Side chains in a minibinder for a bacterial hydroxylase domain protein

A phenylalanine near the target's C terminus offers its ring to all three helices of a 63-residue minibinder. The target is an aspartyl/asparaginyl/proline hydroxylase domain-containing protein from Gammaproteobacteria.

Target sequence: MLELFEDQLVEIKEKYGHDCLKRVEDMFYPLLQQRSPLQADAKYIMPGLSTTPWLETNDFPQLQPLVTALMKSAGKIKQEMNAVMSGECEYVIDYEHYLGTQKDWKALYLFKNGQPNSAIANILPATWYIFNNELRDWHCPLLEVHFSVLQPGTVIKPHCDLWNFTLNLHFAVDIPASNCQIIVANEARNWQEGECLLFDYSYQHEAYNRSDKHRICLLMDIWHPNLSFAEREALVLIFTGIRKLFG

Starting binder: MEKVLEFIGRRPKEKQEELLAFLEKAMEEFAAIRKRKEELGIYDDKKVIELGLEVLAKIDAAR

The two are predicted to dock like this:
Amino acid sequence: MLELFEDQLVEIKEKYGHDCLKRVEDMFYPLLQQRSPLQADAKYIMPGLSTTPWLETNDFPQLQPLVTALMKSAGKIKQEMNAVMSGECEYVIDYEHYLGTQKDWKALYLFKNGQPNSAIANILPATWYIFNNELRDWHCPLLEVHFSVLQPGTVIKPHCDLWNFTLNLHFAVDIPASNCQIIVANEARNWQEGECLLFDYSYQHEAYNRSDKHRICLLMDIWHPNLSFAEREALVLIFTGIRKLFG
Amino acid sequence: MEKVLEFIGRRPKEKQEELLAFLEKAMEEFAAIRKRKEELGIYDDKKVIELGLEVLAKIDAAR
């Protein structure tokens, strides 16, 4: 597989050093992937990254500017998003996850399919500012940034995402008082309005909203903080190339 | 797709027919993803990566 990208990977190695992509290369050898049983359905486990399903943002000093900006803007983000949900907004769509259709699950995308949605700058200016500033260097361009709306009664079945070299950062915008949880590796957590949750979504995870109110979070696919710039460049190159081959 | 066919061509000749049949079945799933994009405006780019990785891993294993 890596032979399809050999010339471009050599360019990265010339820029950053011959050994800079060892973890990226090792990730493509199943015998070098150290997996929990709860990661069985993930596609790739990069060796040498964290092995804890739940992570704490406080353990990553480099994430603190982003986490602080979100927390300071919590009231403004909630106000802007409530205004969107109270009216007709063409950018609020039914969420189509790769696991199938969930008609009770809605999304508003800031970034999808390699493209920012700059039209939302006028309707969600506080979030758009953070997206272009504190989040800019953190969001993975292979993946998404979106508001996730779980309507009352929504259940997200147990599943794994693709890999452990990105993490899922949730910012809690508007949360029901009870009966609304996320479970990662069989350990439940509650979203707390104005706060973040950080987890490795290569572990089996599920969620539910069994309340009578909607649940709104900002979901951010971010780079694992322990990746080098060389590793990020190579991962973008490889997986953008795979998408181009088949998409 | 030309690069994927070249990748299959680097495998033992006795494996190539099986790999081409596997790719053909996978291409039906990719076509379904594109059809949903065209008809519904829904594009599952994570599924494209997932299926693409399955195809490439199958080819790699046929050494």
């Amino acid at each position: 597989m890596l032979e399809l990208f050999e010339d471009q990977l050599v360019e990265i190695k010339e820029k950053y050093g011959h050994d800079c992509l060892k973890r990226v290369e090792d990730m493509f050898y199943p015998l070098l992937q150290q997996r929990s049983p709860l990661q069985a359905d993930a596609k790739y486990i990069m060796p040498g990254l964290s092995t804890t399903p739940w992570l704490e943002t406080n353990d990553f000093p480099q994430l603190q500017p982003l986490v602080t900006a979100l927390m300071k803007s919590a009231g403004k983000i909630k106000q802007e998003m409530n205004a969107v949900m109270s009216g007709e907004c063409e950018y609020v769509i039914d969420y189509e996850h790769y696991l199938g259709t969930q008609k009770d699950w809605k999304a508003l995308y800031l970034f999808k399919n390699g493209q920012p949605n700059s039209a939302i700058a006028n309707i969600l200016p506080a979030t758009w500012y953070i997206f272009n500033n504190e989040l800019r260097d953190w969001h993975c361009p292979l993946l998404e940034v979106h508001f996730s709306v779980l309507q009352p009664g929504t259940v997200i079945k147990p599943h794994c995402d693709l890999w452990n070299f990105t993490l899922n950062l949730h910012f809690a915008v508007d949360i029901p008082a009870s009966n609304c949880q996320i479970i990662v590796a069989n350990e439940a957590r509650n979203w707390q309005e104005g706060e973040c949750l950080l987890f490795d979504y290569s572990y089996q995870h599920e969620a539910y909203n069994r309340s009578d109110k909607h649940r709104i979070c900002l979901l951010m696919d971010i780079w694992h903080p322990n990746l080098s710039f060389a590793e990020r460049e190579a991962l973008v190159l490889i997986f953008t190339g795979i998408r181009k081959l088949f998409g | 797709m030309e690069k994927v066919l070249e990748f299959i061509g680097r495998r033992p000749k006795e494996k190539q027919e099986e790999l081409l049949a596997f790719l053909e079945k996978a291409m039906e799933e990719f076509a379904a993803i594109r059809k949903r994009k065209e008809e519904l405006g829904i594009y599952d780019d994570k599924k494209v990566i997932e299926l693409g990785l399955e195809v490439l891993a199958k080819i790699d294993a046929a050494r």

All structures and binding outcomes here are computed predictions, and none has been measured. Each candidate is made from the parent, the best binder so far, and compared with it. Edited positions always belong to the binder.

1. What follows from K to D at position 46, in helix 3? The lysine lies against target L143 and L162 and forms a salt bridge with D161. Result: Predicted binding is stronger, and this candidate becomes the parent. D46 only grazes target L162, binder M1 reaches target F246, and binder E54 loses its salt bridge to target K43. These contacts do not readily explain the gain.

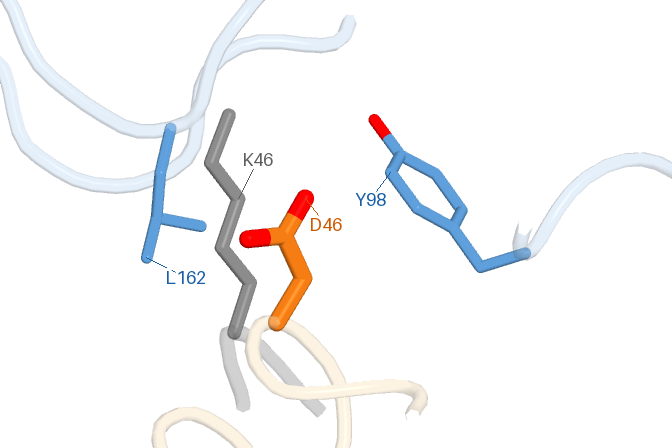
K to D at position 46 near target Y98 and L162, with the old binder overlaid on the new pose (old side chain gray, new orange, target residues blue). In every panel, a dashed line is a polar contact in that particular model; the text follows the consensus of the predictions, so the two can differ.

2. How does E to V at position 50 fare, given that this helix 3 glutamate rests against target K43? Result: The edit is predicted to boost binding greatly and is carried forward. V50 touches both K43 and Y44 of the target. A compact nonpolar group probably suits the lysine's hydrocarbon stem and the neighboring ring.

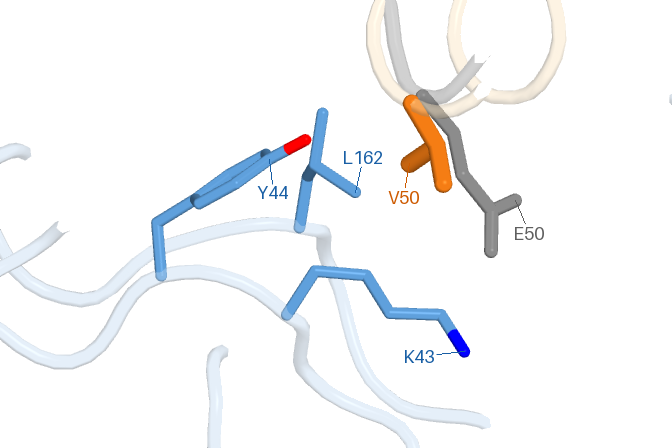
E to V at position 50, with target K43, Y44 and L162.

3. Does R to N at position 36 matter? This helix 2 arginine has no lasting contact with the target in the parent. Result: Predicted binding is essentially unchanged, and the parent stays. N36 makes no lasting contact either, which suggests that the position contributes little in this pose.

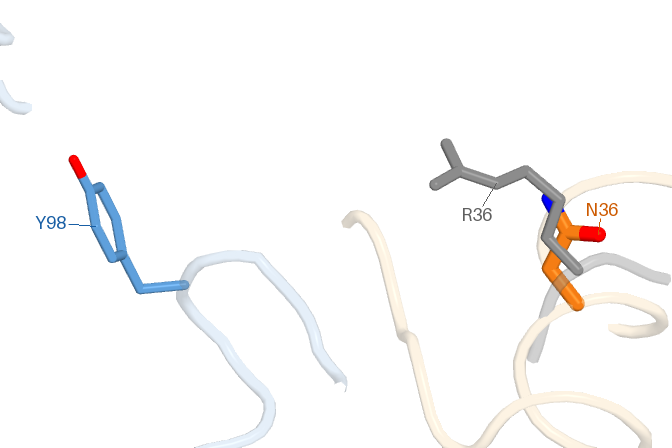
R to N at position 36, with target Y98.

4. What comes of combining R to P at position 11, D to M at 45, G to N at 52 and L to Y at 53? Binder R11 and D45 form salt bridges with target E3 and R243, respectively. G52 skims target I242 and F246, while L53 nestles against target F28, Y44 and I242. Result: Predicted binding is far weaker, and the edits are dropped. The candidate cannot be placed reliably on the target. Lost charge pairs or crowding along helix 3 could be responsible, but no edit is tested alone.

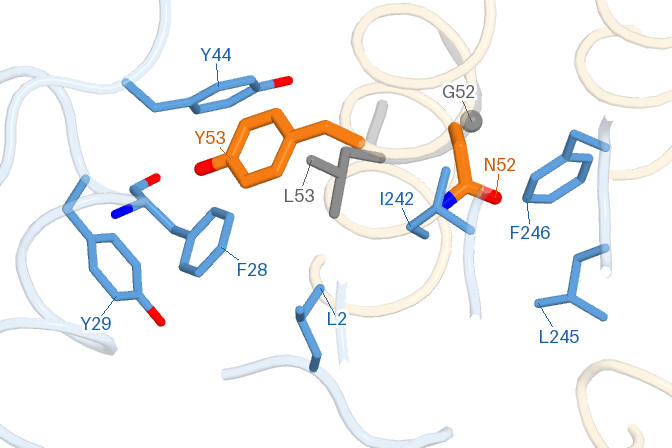
L to Y at position 53 and G to N at 52, overlaid on the parent's pose, with target F28, Y44, I242 and F246.

5. What is the effect of F to Y at position 7, where helix 1 meets target E3 and L4? Result: The added hydroxyl is predicted to diminish binding sharply, so the parent stands. Y7 keeps both contacts and hydrogen-bonds to the backbone of target M1, but binder I49, V50 and L56 lose touch with target L162, Y44 and F5, respectively. Accommodating the new bond may cost more valuable packing along helix 3.

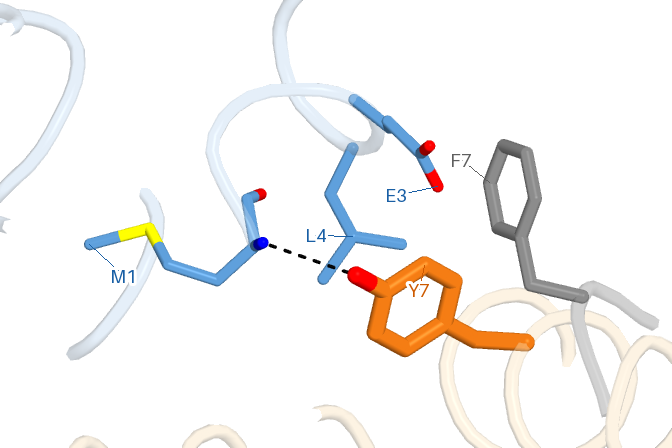
F to Y at position 7, with target M1, E3 and L4.

6. How do F to M at position 30, I to T at 42, V to Y at 50 and L to V at 53 act together? Binder F30 touches target F246, and loop residue I42 brushes target H97, Y98 and T101. V50 meets target K43 and Y44, and L53 meets target F28, Y44 and I242. Result: Predicted binding is much weaker, and the candidate is set aside. The binder shifts, putting Y50 against target Y98 and L162, and V53 against target K43, Y44 and F239. M30 still reaches target F246, while T42 has no stable partner. The size changes at 50 and 53 may spoil the fit, though the four effects cannot be separated.

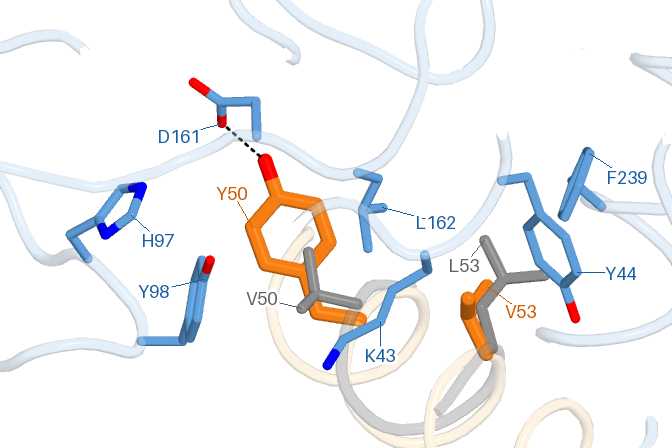
L to V at position 53 and V to Y at 50, with the old binder overlaid on the new pose, near target K43, Y44, Y98, L162 and F239.

7. Binder D45, early in helix 3, forms a salt bridge with target R243. What does D to E at position 45 do? Result: It is predicted to diminish binding, and aspartate stays. E45 keeps the bridge and also lies against target R243. The contacts show no obvious defect, although a longer, more flexible side chain may cost more to hold in place.

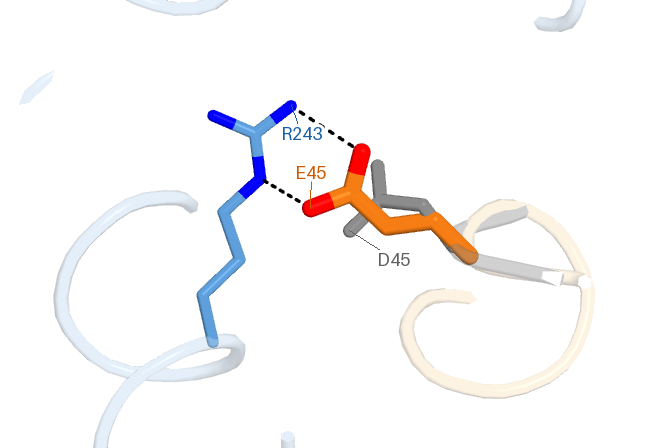
D to E at position 45, with target R243.

8. What happens with I to F at position 49, where helix 3 sits against target L162, W163 and F239? Result: Predicted binding is far weaker, so isoleucine is retained. F49 contacts target W163, F239, I242 and R243 in a shifted pose, and binder V50 leaves target K43 and Y44. The ring seems too bulky to fit without displacing the helix.

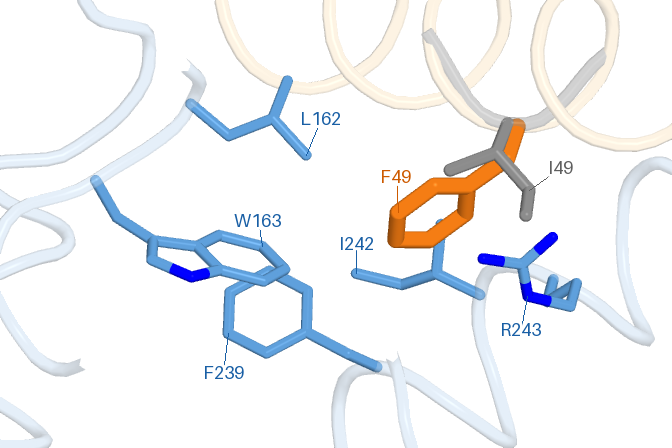
I to F at position 49, with the old binder overlaid on the new pose, near target L162, W163, F239, I242 and R243.

9. In the parent, binder D46 rests on target L162. How does D to L at position 46 compare? Result: This edit is predicted to diminish binding greatly and is not kept. L46 touches target L143 and L162, but binder I49 loses target L162 and W163, and binder V50 loses target K43. The added nonpolar contact apparently comes at its neighbors' expense.

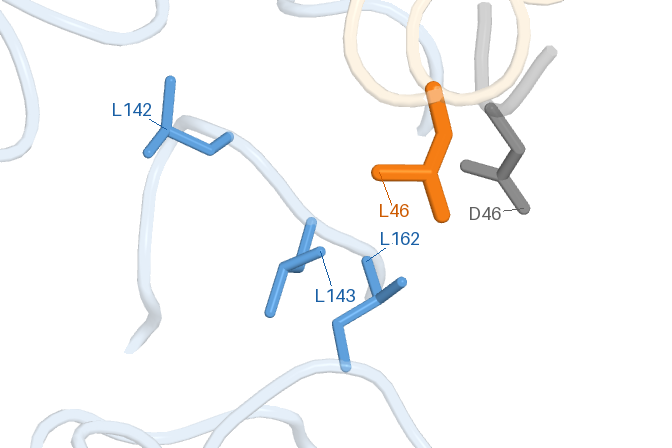
D to L at position 46, with the old binder overlaid on the new pose, near target L142, L143 and L162.

10. What about F to G at position 7, which removes the ring lying against target E3 and L4? Result: Predicted binding is about the same, and the parent is retained. G7 has no persistent contact, while binder L56 gains one with target L4. The ring appears dispensable, so the tyrosine penalty probably reflects what the hydroxyl introduces.

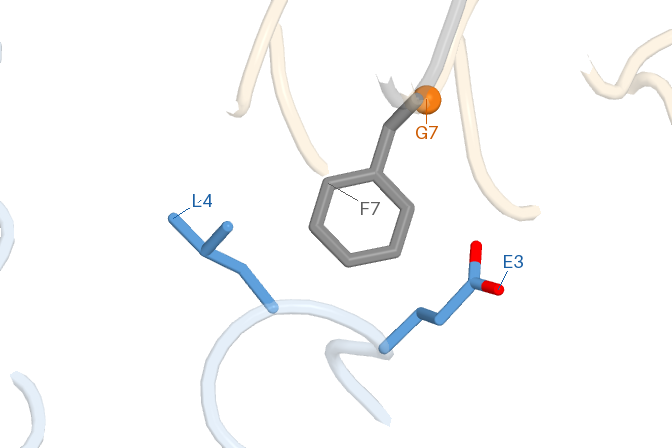
F to G at position 7, with target E3 and L4.

11. What follows from V to Q at position 4, F to Y at 7, V to Q at 50 and L to A at 56? On the target, the valine at 4 touches F246, the phenylalanine E3 and L4, the valine at 50 K43 and Y44, and the leucine F5, I242 and F246. Result: The candidate's predicted binding is much weaker, and it is discarded. No dependable bound arrangement emerges. Y7 is already unfavorable alone, and making the other sites polar or smaller may add to the damage.

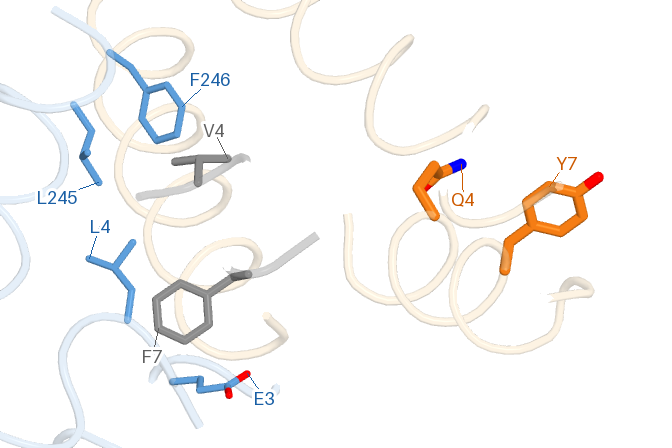
F to Y at position 7 and V to Q at 4, overlaid on the parent's pose, with target E3, L4, L245 and F246.

12. How does a candidate fare with F to I at position 7, R to K at 10, I to D at 42 and A to I at 57? Binder F7 lies on target E3 and L4, R10 grazes target E3, I42 brushes target H97, Y98 and T101, and A57 has no regular partner. Result: Together the edits are predicted to boost binding, and all four enter the parent. I7 keeps the ring's contacts, K10 forms a salt bridge with target E3, and D42 makes no lasting contact. I57 reaches target F28 and Y29, extending the nonpolar face of helix 3. That packing and the new bridge plausibly help, but no single edit can take the credit.

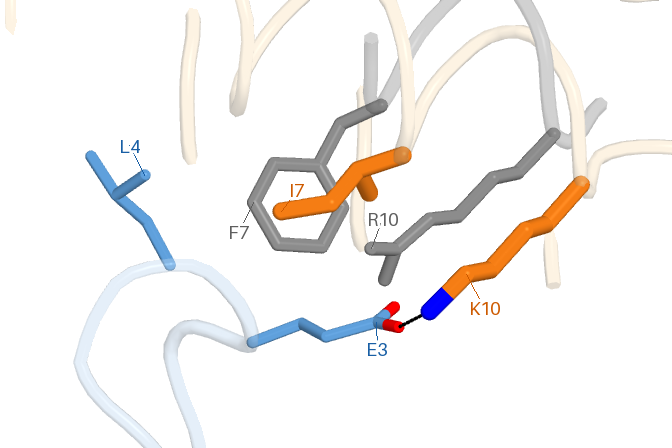
F to I at position 7 and R to K at 10, with target E3 and L4.

13. What comes of L to D at position 23, R to N at 34, V to F at 48 and G to I at 52? Binder L23 skims target F246, and G52 skims target I242 and F246. R34 hydrogen-bonds to the backbone of target F246 and G247, and V48 rests against both. Result: Predicted binding is far weaker, leaving the parent in place. The binder's placement is too uncertain to assign contacts. All four edits surround target F246, so added charge, added bulk or lost hydrogen bonds could each disrupt its enclosure.

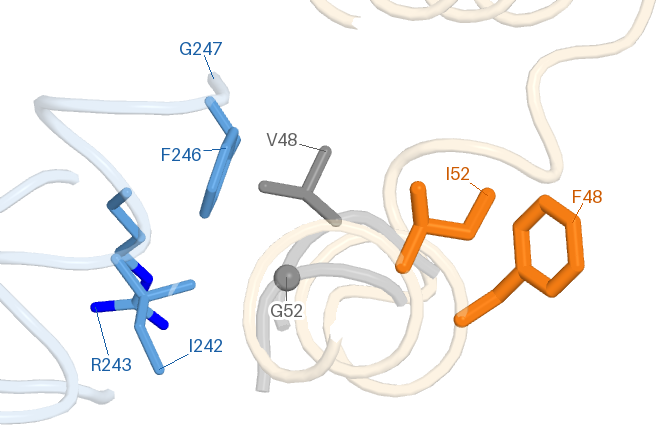
V to F at position 48 and G to I at 52, overlaid on the parent's pose, with target I242, R243, F246 and G247.

14. Binder L53 now sits among target L2, F28, Y44 and I242. What does L to R at position 53 do? Result: Arginine is predicted to diminish binding severely, and leucine stays. R53 hydrogen-bonds to the backbone of target F28 and touches F28, P30 and Y44, but no longer meets L2 or I242. One hydrogen bond probably cannot repay placing a charge in this nonpolar patch.

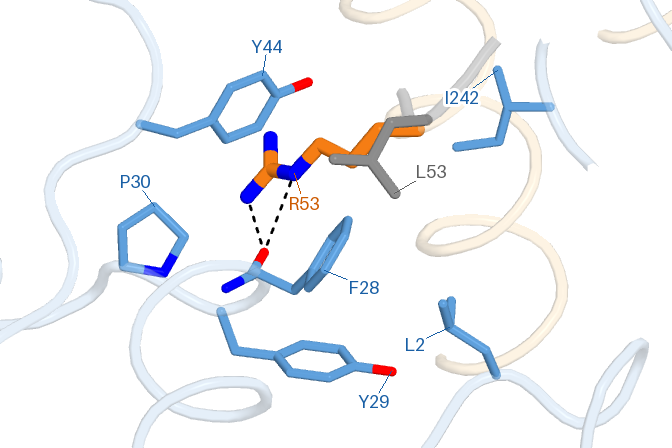
L to R at position 53, with target L2, F28, Y29, P30, Y44 and I242.

15. How do K to E at position 10, F to V at 30, D to R at 46 and G to I at 52 combine? Binder K10 pairs with target E3, F30 rests on target F246, D46 touches target L162, and G52 skims target I242 and F246. Result: Predicted binding is much weaker, and none of the edits is kept. In a shifted pose, R46 forms salt bridges with target E144, D161 and D221, and I52 meets target R243 and F246. E10 faces the like charge of target E3, and V30 scarcely reaches target F246. Repulsion and altered packing may outweigh the new bridges, though each edit's share is unknown.

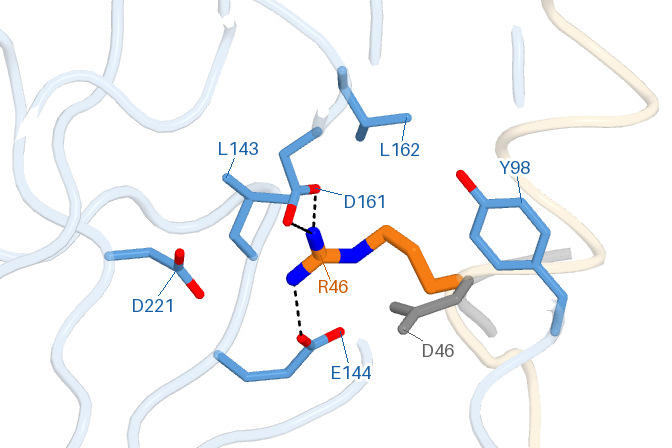
D to R at position 46, with the old binder overlaid on the new pose, near target E144, D161, L162 and D221.

Candidate 12 ranks best overall, with far stronger predicted binding than the start. It carries I7, K10, D42, D46, V50 and I57.

Final binder: MEKVLEIIGKRPKEKQEELLAFLEKAMEEFAAIRKRKEELGDYDDDKVIVLGLEVLIKIDAAR

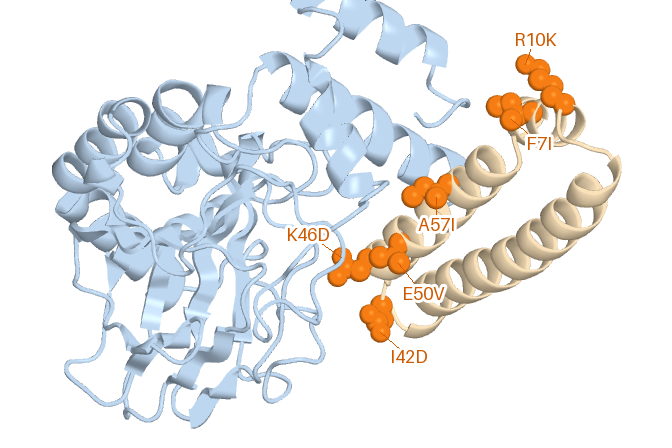
The final complex, with the target pale blue, the binder pale orange and side chains that differ from the start as orange spheres.

The predictions favor an aliphatic face on helix 3: I49 against target L162, W163 and F239, V50 against target K43 and Y44, and L53 against target L2, F28, Y44 and I242. Binder L56 and I57 extend this face, while binder F30, R34 and V48 surround target F246, with G52 close by. Support for these latter positions comes only from modelled contacts and combined edits.

At the edges, the predictions favor short aspartates at binder positions 45 and 46, and the best candidate places positive side chains at 10 and 11 beside target E3. They argue against tyrosine at 7, leucine at 46, phenylalanine at 49, and a charge such as glutamate at 50 or arginine at 53. An extra hydrogen bond or salt bridge is not expected to help when it disturbs the packing of helix 3.